# Designing a nanobody against a bacterial DUF6471 protein

The target, a bacterial DUF6471 domain-containing protein: MYTILVSIRRYLHEEKNLFPFIRAELAKRNMTLEDLADSMKEMGIIKVSASSLSNKLNGHRNFLPDEMLVISKILDSDINLLFFNIEYTKRIQCS

The starting nanobody: QVQLVESGGGLVQAEGSLRLSCLVSGDFSINAEMGWYRQAPGKQREFVARILSSGKLDYADSVRGRFTISKDNSKKTLYLQMGSLQPEDTAVYYCRLLYLGDYWGQGTQVTVSS

Folding the sequences together gives this model.
């Protein structure tokens, strides 16, 4: 019998650093916002630019659901961590 | 739709070389991001190398200087030239394409013996 345990951690952020995990993944991968915009266009997000992404990262515009999904694929990262600063830890326990 | 087929895996001695190929079929943009990932038994799948839509190359630190990613657009083929192979490089290697979707191949086994 298996028991699935789920732990939730919410990370705080400062107002001027709204999406710290997106910014961290971009830096880790040496990606500019132009690189991200180009990849998003290839995924079908036609109206995207470095400046529009900057506005969204700074809280002047919201990310749309399709944008969130595509960015999570491009950064190969959990959408909950990237956009909601929430980490779920899943643990399978054998009895 | 798009399909990806890896080939070129196998058994090789430490310090040896292999070249992996990924044939992409279907309609896709030559500017689409393509890359290689790998998964060893009991481990999470990890990034190896990719070509960004801009043409910029990106490598995991563990393979930088030993592996070279490239592509031939006329053959619709992505390559990974792997040199100075070590037992730690043993894994199933997957090709990935990000174009109007997230596409993965079935993987090719690379085994590096000591």
């Amino acid at each position: 019998m298996y028991t699935i345990l789920v732990s939730i951690r919410r990370y705080l952020h400062e107002e001027k650093n709204l999406f710290p995990f997106i910014r961290a993944e971009l830096a880790k991968r040496n990606m500019t916002l132009e690189d991200l915009a180009d990849s998003m266009k290839e995924m079908g997000i036609i109206k995207v630019s470095a400046s529009s992404l900057s506005n969204k990262l700074n809280g002047h515009r919201n990310f749309l659901p399709d944008e969130m999904l595509v960015i999570s694929k491009i950064l190969d990262s959990d959408i909950n961590l990237l956009f909601f600063n929430i980490e779920y830890t899943k643990r399978i326990q054998c009895s | 739709q798009v399909q990806l087929v890896e080939s070129g895996g196998g058994l090789v001695q430490a310090e040896g070389s292999l070249r992996l190929s990924c044939l992409v079929s279907g309609d896709f943009s030559i500017n689409a991001e393509m890359g290689w990932y790998r998964q060893a038994p009991g481990k999470q799948r990890e990034f190896v190398a990719r070509i960004l839509s801009s043409g910029k190359l990106d490598y995991a630190d563990s393979v930088r200087g030993r592996f070279t990613i490239s592509k031939d657009n006329s053959k619709k083929t992505l390559y990974l030239q792997m040199g100075s192979l070590q037992p730690e490089d043993t894994a199933v290697y997957y090709c990935r394409l990000l174009y109007l979707g997230d596409y993965w191949g079935q993987g090719t086994q690379v085994t590096v013996s000591s």

The site spans target residues R29 to G44 and K73 to D76, and is largely helical. The nanobody meets it with its three CDR loops and framework residue Y37, numbered sequentially along the chain. All structures and outcomes here are computed, with nothing measured in a lab.

Each variant is built on the best design so far and compared with it. Changes are always in the binder and come in groups, so their separate effects remain inferences.

## Polar contacts and loop backbones

What do S53T, S54E and R96E do to the starting design?

Prediction: They greatly destabilize the complex, leaving no reliable pose. Originally, binder S53 rests on target D38, S54 hydrogen-bonds to target D35, and R96 bonds to the backbone of target K73. The new glutamates may be repelled by target D35 and D76.

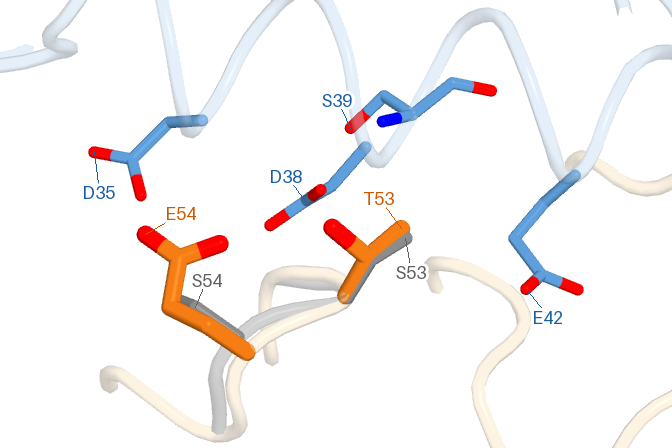
S53T and S54E on the earlier pose near target D35 and D38, with old side chains gray, new ones orange and target residues blue. In every panel, a dashed line is a polar contact in that particular model; the text goes by what most predictions agree on, which may be fewer bonds.

How do L52G, Y99G and L100I fare?

Prediction: The complex is destabilized, and its arrangement is uncertain. Glycine removes the side chains with which binder L52 presses on target D35 and Y99 grazes target E42 and M43. It may also loosen CDR3, where L100 makes a backbone hydrogen bond with target E42.

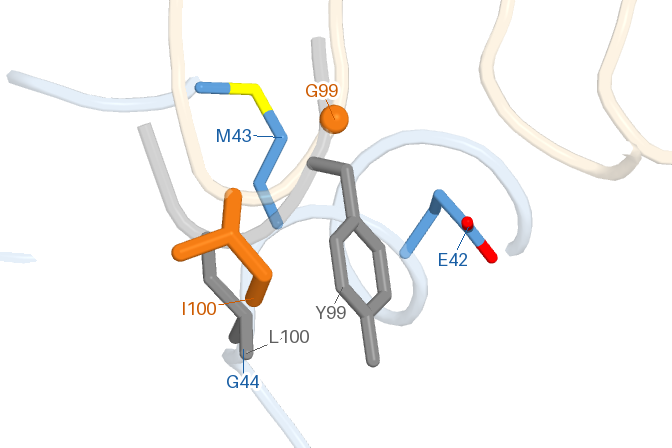
L100I and Y99G near target E42, M43 and G44.

What follows from S53Q, L100M and D102T?

Prediction: Stability falls sharply, with no dependable pose. Threonine cannot keep binder D102's salt bridge to target K73, and glutamine may crowd target D38. Methionine could in principle retain the backbone bond to target E42.

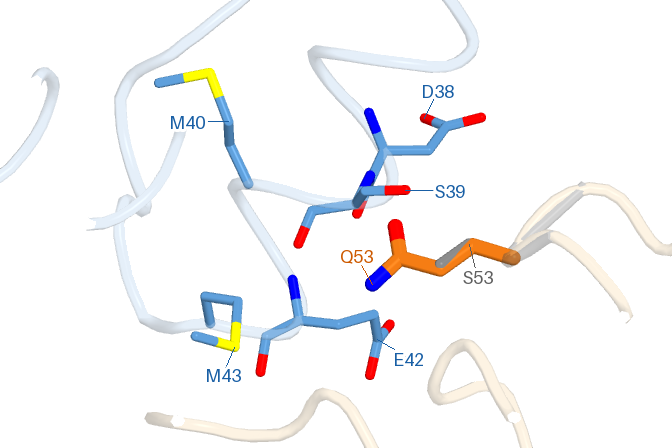
S53Q on the earlier pose near target D38, S39 and E42.

What is the effect of L52D and Y99H?

Prediction: The pair strongly destabilizes the complex, and the binder cannot be placed with confidence. Aspartate puts negative charge where leucine lay against target D35, a plausible repulsion. Histidine's role is unclear, since binder Y99 only brushes the target.

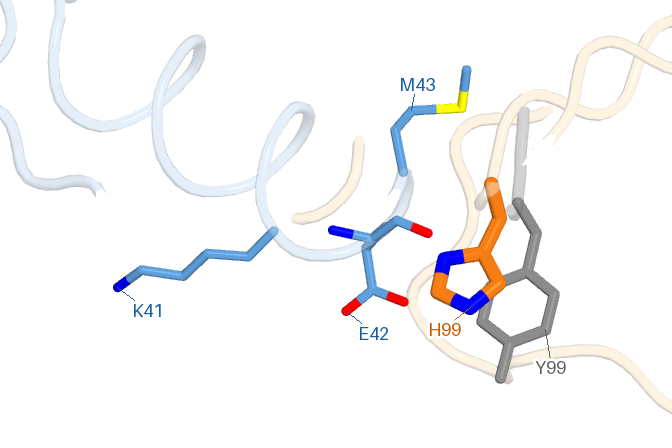
Y99H on the earlier pose near target K41, E42 and M43.

What happens with S29T, E33L and L100P?

Prediction: A large destabilization leaves the pose unresolved. Leucine cannot reproduce binder E33's hydrogen bond to target S39, and proline lacks an amide hydrogen, which may disrupt backbone pairing with target E42. Threonine keeps the hydroxyl that binder S29 offers target E42.

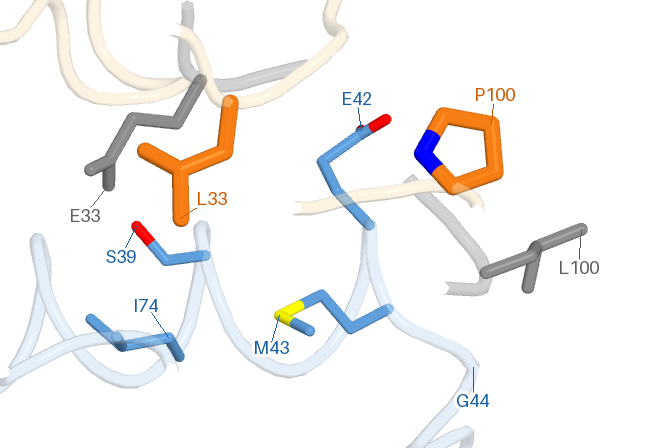
E33L and L100P near target S39, E42 and M43.

How does the complex respond to S29N, A32M and R96G?

Prediction: It becomes much less stable, with no trustworthy pose. Binder S29 bonds to target E42 and A32 lies just beside it, so larger residues may fit poorly. Glycine also removes the arginine that reaches target K73's backbone.

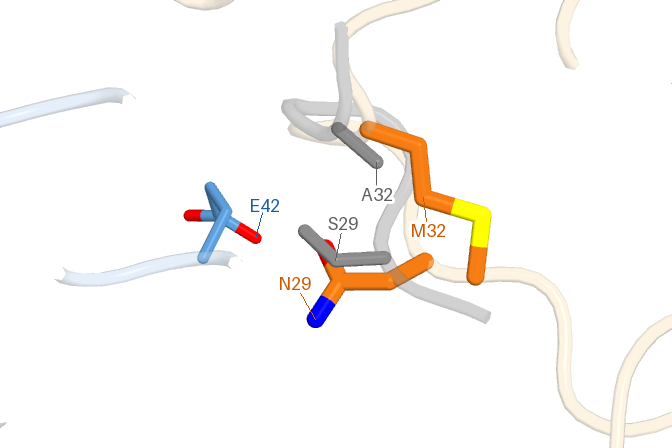
A32M and S29N on the earlier pose near target E42.

## Around target R29 and the D35–E42 helix

What comes of R50Q, D58E and Y99K?

Prediction: Together they destabilize the complex severely, and no clear pose emerges. Binder R50 lies against target R29 despite their like charges, so relieving that repulsion does not rescue this combination. Binder D58 and Y99 make only marginal contacts, which explain little.

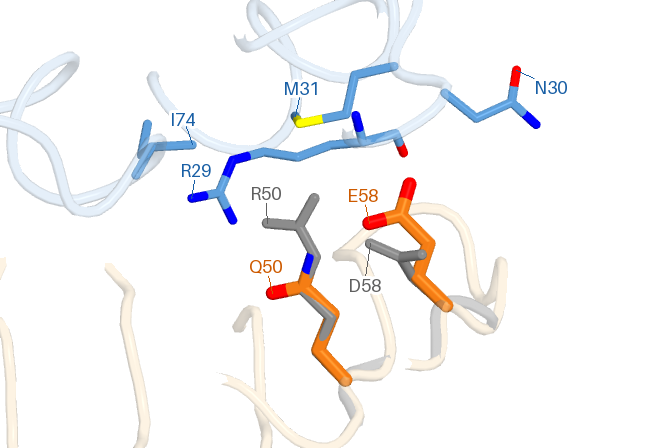
R50Q and D58E on the earlier pose near target R29, N30 and I74.

What do N31M, E33D and L100N do?

Prediction: They stabilize the complex and are carried forward. The shorter binder D33 keeps the bond to target S39 and adds a backbone hydrogen bond to target E42, although their charges are now close. Binder N100 preserves the backbone pairing with target E42, which binder M31 only skims.

Elsewhere, binder R96 gains a salt bridge with target D76, L98 meets target K73, and S53 leaves target D38 to bond with E42. Binder S29 and S54 lose their hydrogen bonds. The benefit may come from this overall resettling.

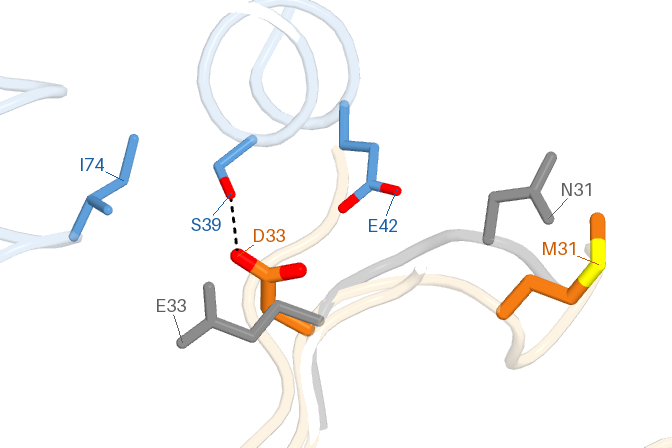
E33D and N31M near target S39, E42 and I74.

How do R50L, S54A and L98P fare?

Prediction: The complex is heavily destabilized and has no credible pose. Leucine forfeits the bond binder R50 now makes to target I74's backbone. Proline may bend CDR3 and spoil L98's packing on target M43 and K73. Binder S54 had little contact with target D35 to lose.

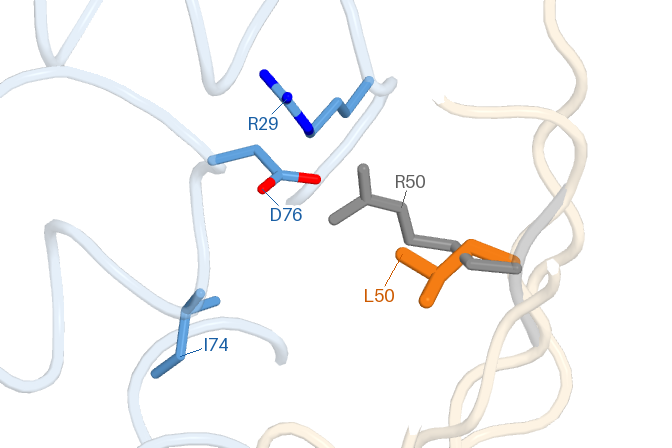
R50L on the earlier pose near target R29, I74 and D76.

What is the effect of L52I and S54R?

Prediction: This pair stabilizes the complex and joins the best design so far. Binder R54 forms a salt bridge with target D38, suiting this acidic helix, while I52 keeps contact with target M31 but leaves D35. Binder D58 gains a salt bridge with target R29. Around target E42, binder S29 regains its bond and M31 packs closer, while D33 sheds both its bond and its charge conflict, and S53 loses its bond.

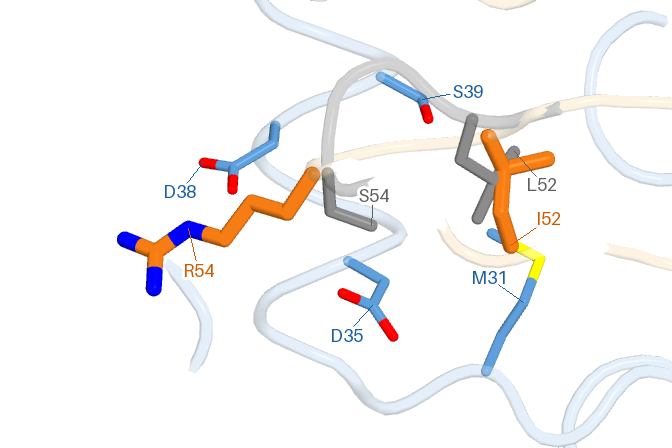
L52I and S54R near target M31, D35 and D38.

What follows from I30S and S53T?

Prediction: Stability drops, despite new hydrogen bonds. Binder S30 reaches target E42, where isoleucine had no steady contact, and T53 stays on target D38 while bonding to S39 and the D35 backbone. However, binder S29 and M31 lose hold of target E42. Removing isoleucine may unsettle CDR1, but the contacts do not decide the matter.

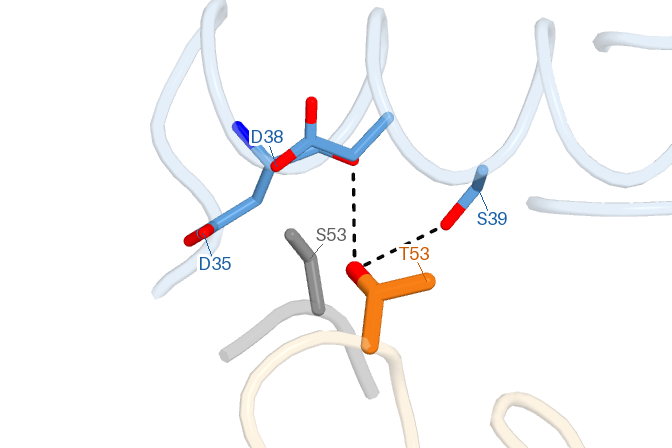
S53T near target D35, D38 and S39.

## The K73–D76 patch and neighboring loops

What happens with R50D, Y99R and D102N?

Prediction: The variant greatly destabilizes the complex and yields no reliable pose. Aspartate might attract target R29, but it cannot replace binder R50's bond to target I74's backbone. Arginine removes the ring that binder Y99 now rests on target E42, and neutral asparagine gives up the salt bridge to target K73.

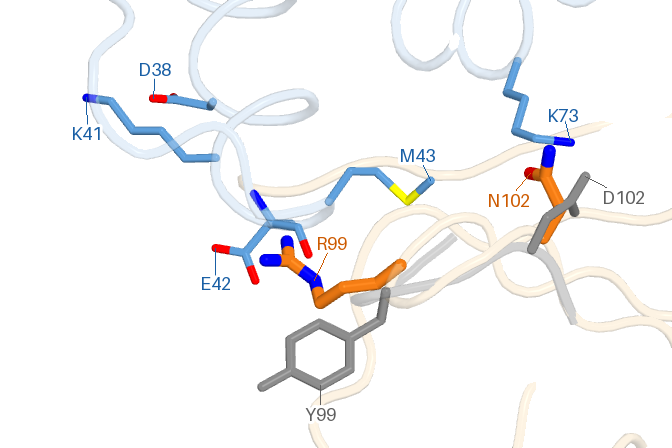
Y99R and D102N on the earlier pose near target E42, M43 and K73.

What do S53P and D102T do?

Prediction: They destabilize the complex. Binder P53 still sits on target D38 and adds S39, but T102 only grazes target M43 and K73, without the salt bridge. Binder L98 also slips off target K73, and D33 loses its bond to target S39. A new salt bridge from binder R54 to target E34 apparently cannot compensate.

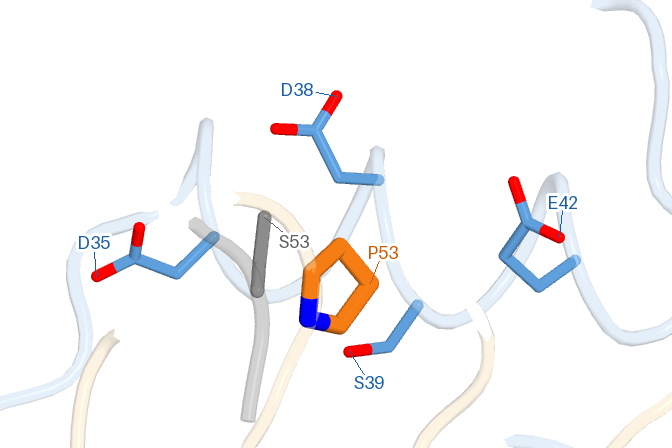
S53P near target D35, D38 and S39.

How does the complex respond to D58R, R96H and D102S?

Prediction: It is destabilized, and the pose shifts. Binder R58 trades the salt bridge with target R29 for one with D35 and a bond to N30's backbone. Binder H96 and S102 make no steady contact, so their predecessors' bridges to target D76 and K73 vanish. Framework residues Y37, R45 and F47 pick up contacts while CDR1 loses several, suggesting that the original charge pairs help orient the binder.

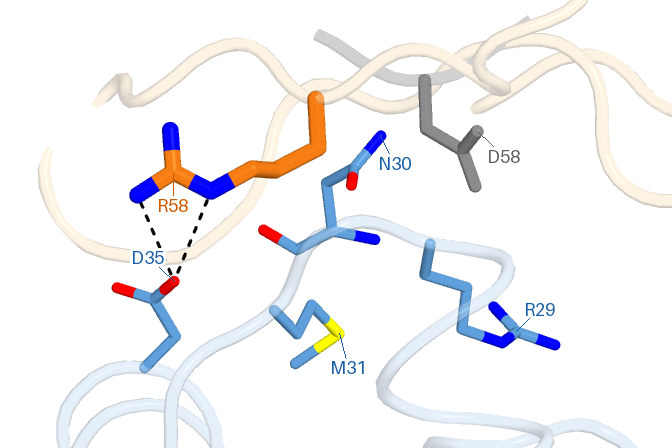
D58R near target R29, N30 and D35.

## CDR1 and CDR2 along the acidic helix

What comes of A32G, S53T and R54S?

Prediction: The complex is stabilized, and all three changes are kept. Binder T53 extends its packing from target D38 to S39 and E42. S54 exchanges arginine's bridge to target D38 for a hydrogen bond to D35, while G32, like alanine, hardly meets target E42. Binder S29 and R50 lose hydrogen bonds. Smaller neighbors may let CDR2 sit more snugly; since S53T also appears in less stable variants, context seems to matter.

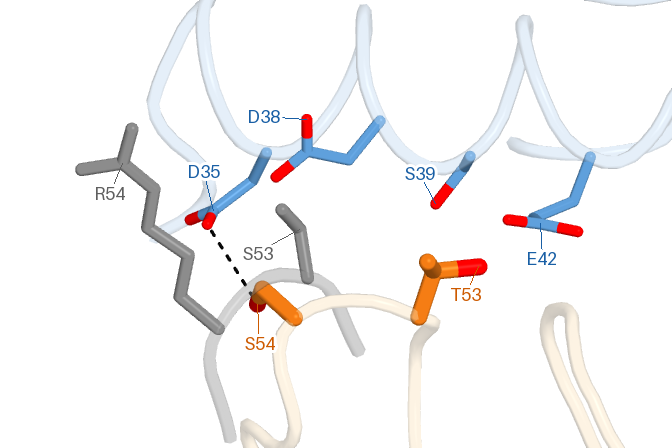
S53T and R54S near target D35, D38, S39 and E42.

What is the effect of G32A, T53S and N100L?

Prediction: Stability is essentially unchanged, and the best design so far stands. Binder S53 loses threonine's close packing, and A32 remains peripheral. L100 keeps the backbone bond to target E42 and adds contact with M43, while binder S29 bonds to target E42 again. These gains and losses may cancel.

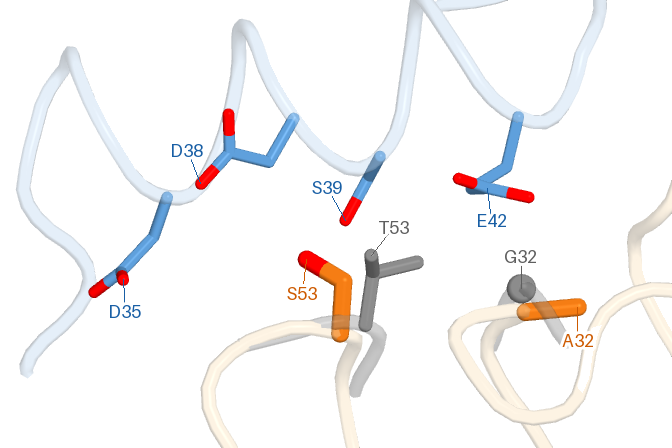
T53S and G32A near target D38, S39 and E42.

## What this target wants

The best design overall carries N31M, A32G, E33D, L52I, S53T and L100N. It is predicted, with a confidently modelled interface, to form a far more stable complex than the starting nanobody.

Its sequence is: QVQLVESGGGLVQAEGSLRLSCLVSGDFSIMGDMGWYRQAPGKQREFVARIITSGKLDYADSVRGRFTISKDNSKKTLYLQMGSLQPEDTAVYYCRLLYNGDYWGQGTQVTVSS

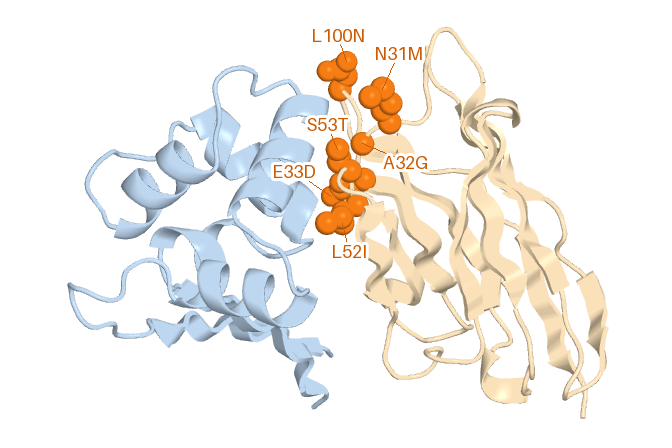
The final complex, with the target pale blue, the binder pale orange and side chains that differ from the start as orange spheres.

The predictions favor complementary charges: binder R96 with target D76, D102 with target K73, and K56 with target D35, although position 56 is never varied. Binder L98 supplies hydrophobic packing on target M43, K73 and I74, and framework Y37 bonds to target D76.

Along the acidic helix, they favor binder D33 bonding to target S39, a branched hydrophobic residue at 52 against target M31 and D35, and threonine or serine at 53 and serine at 54. Binder M31 and Y99 rest on target E42. Position 100 pairs with that residue through its backbone and accepts asparagine or leucine.

The predictions disfavor acids at binder positions 52 and 54, proline at 98 or 100, and replacing R50, R96, Y99 or D102. Each warning comes from grouped changes, so none is established for a single residue.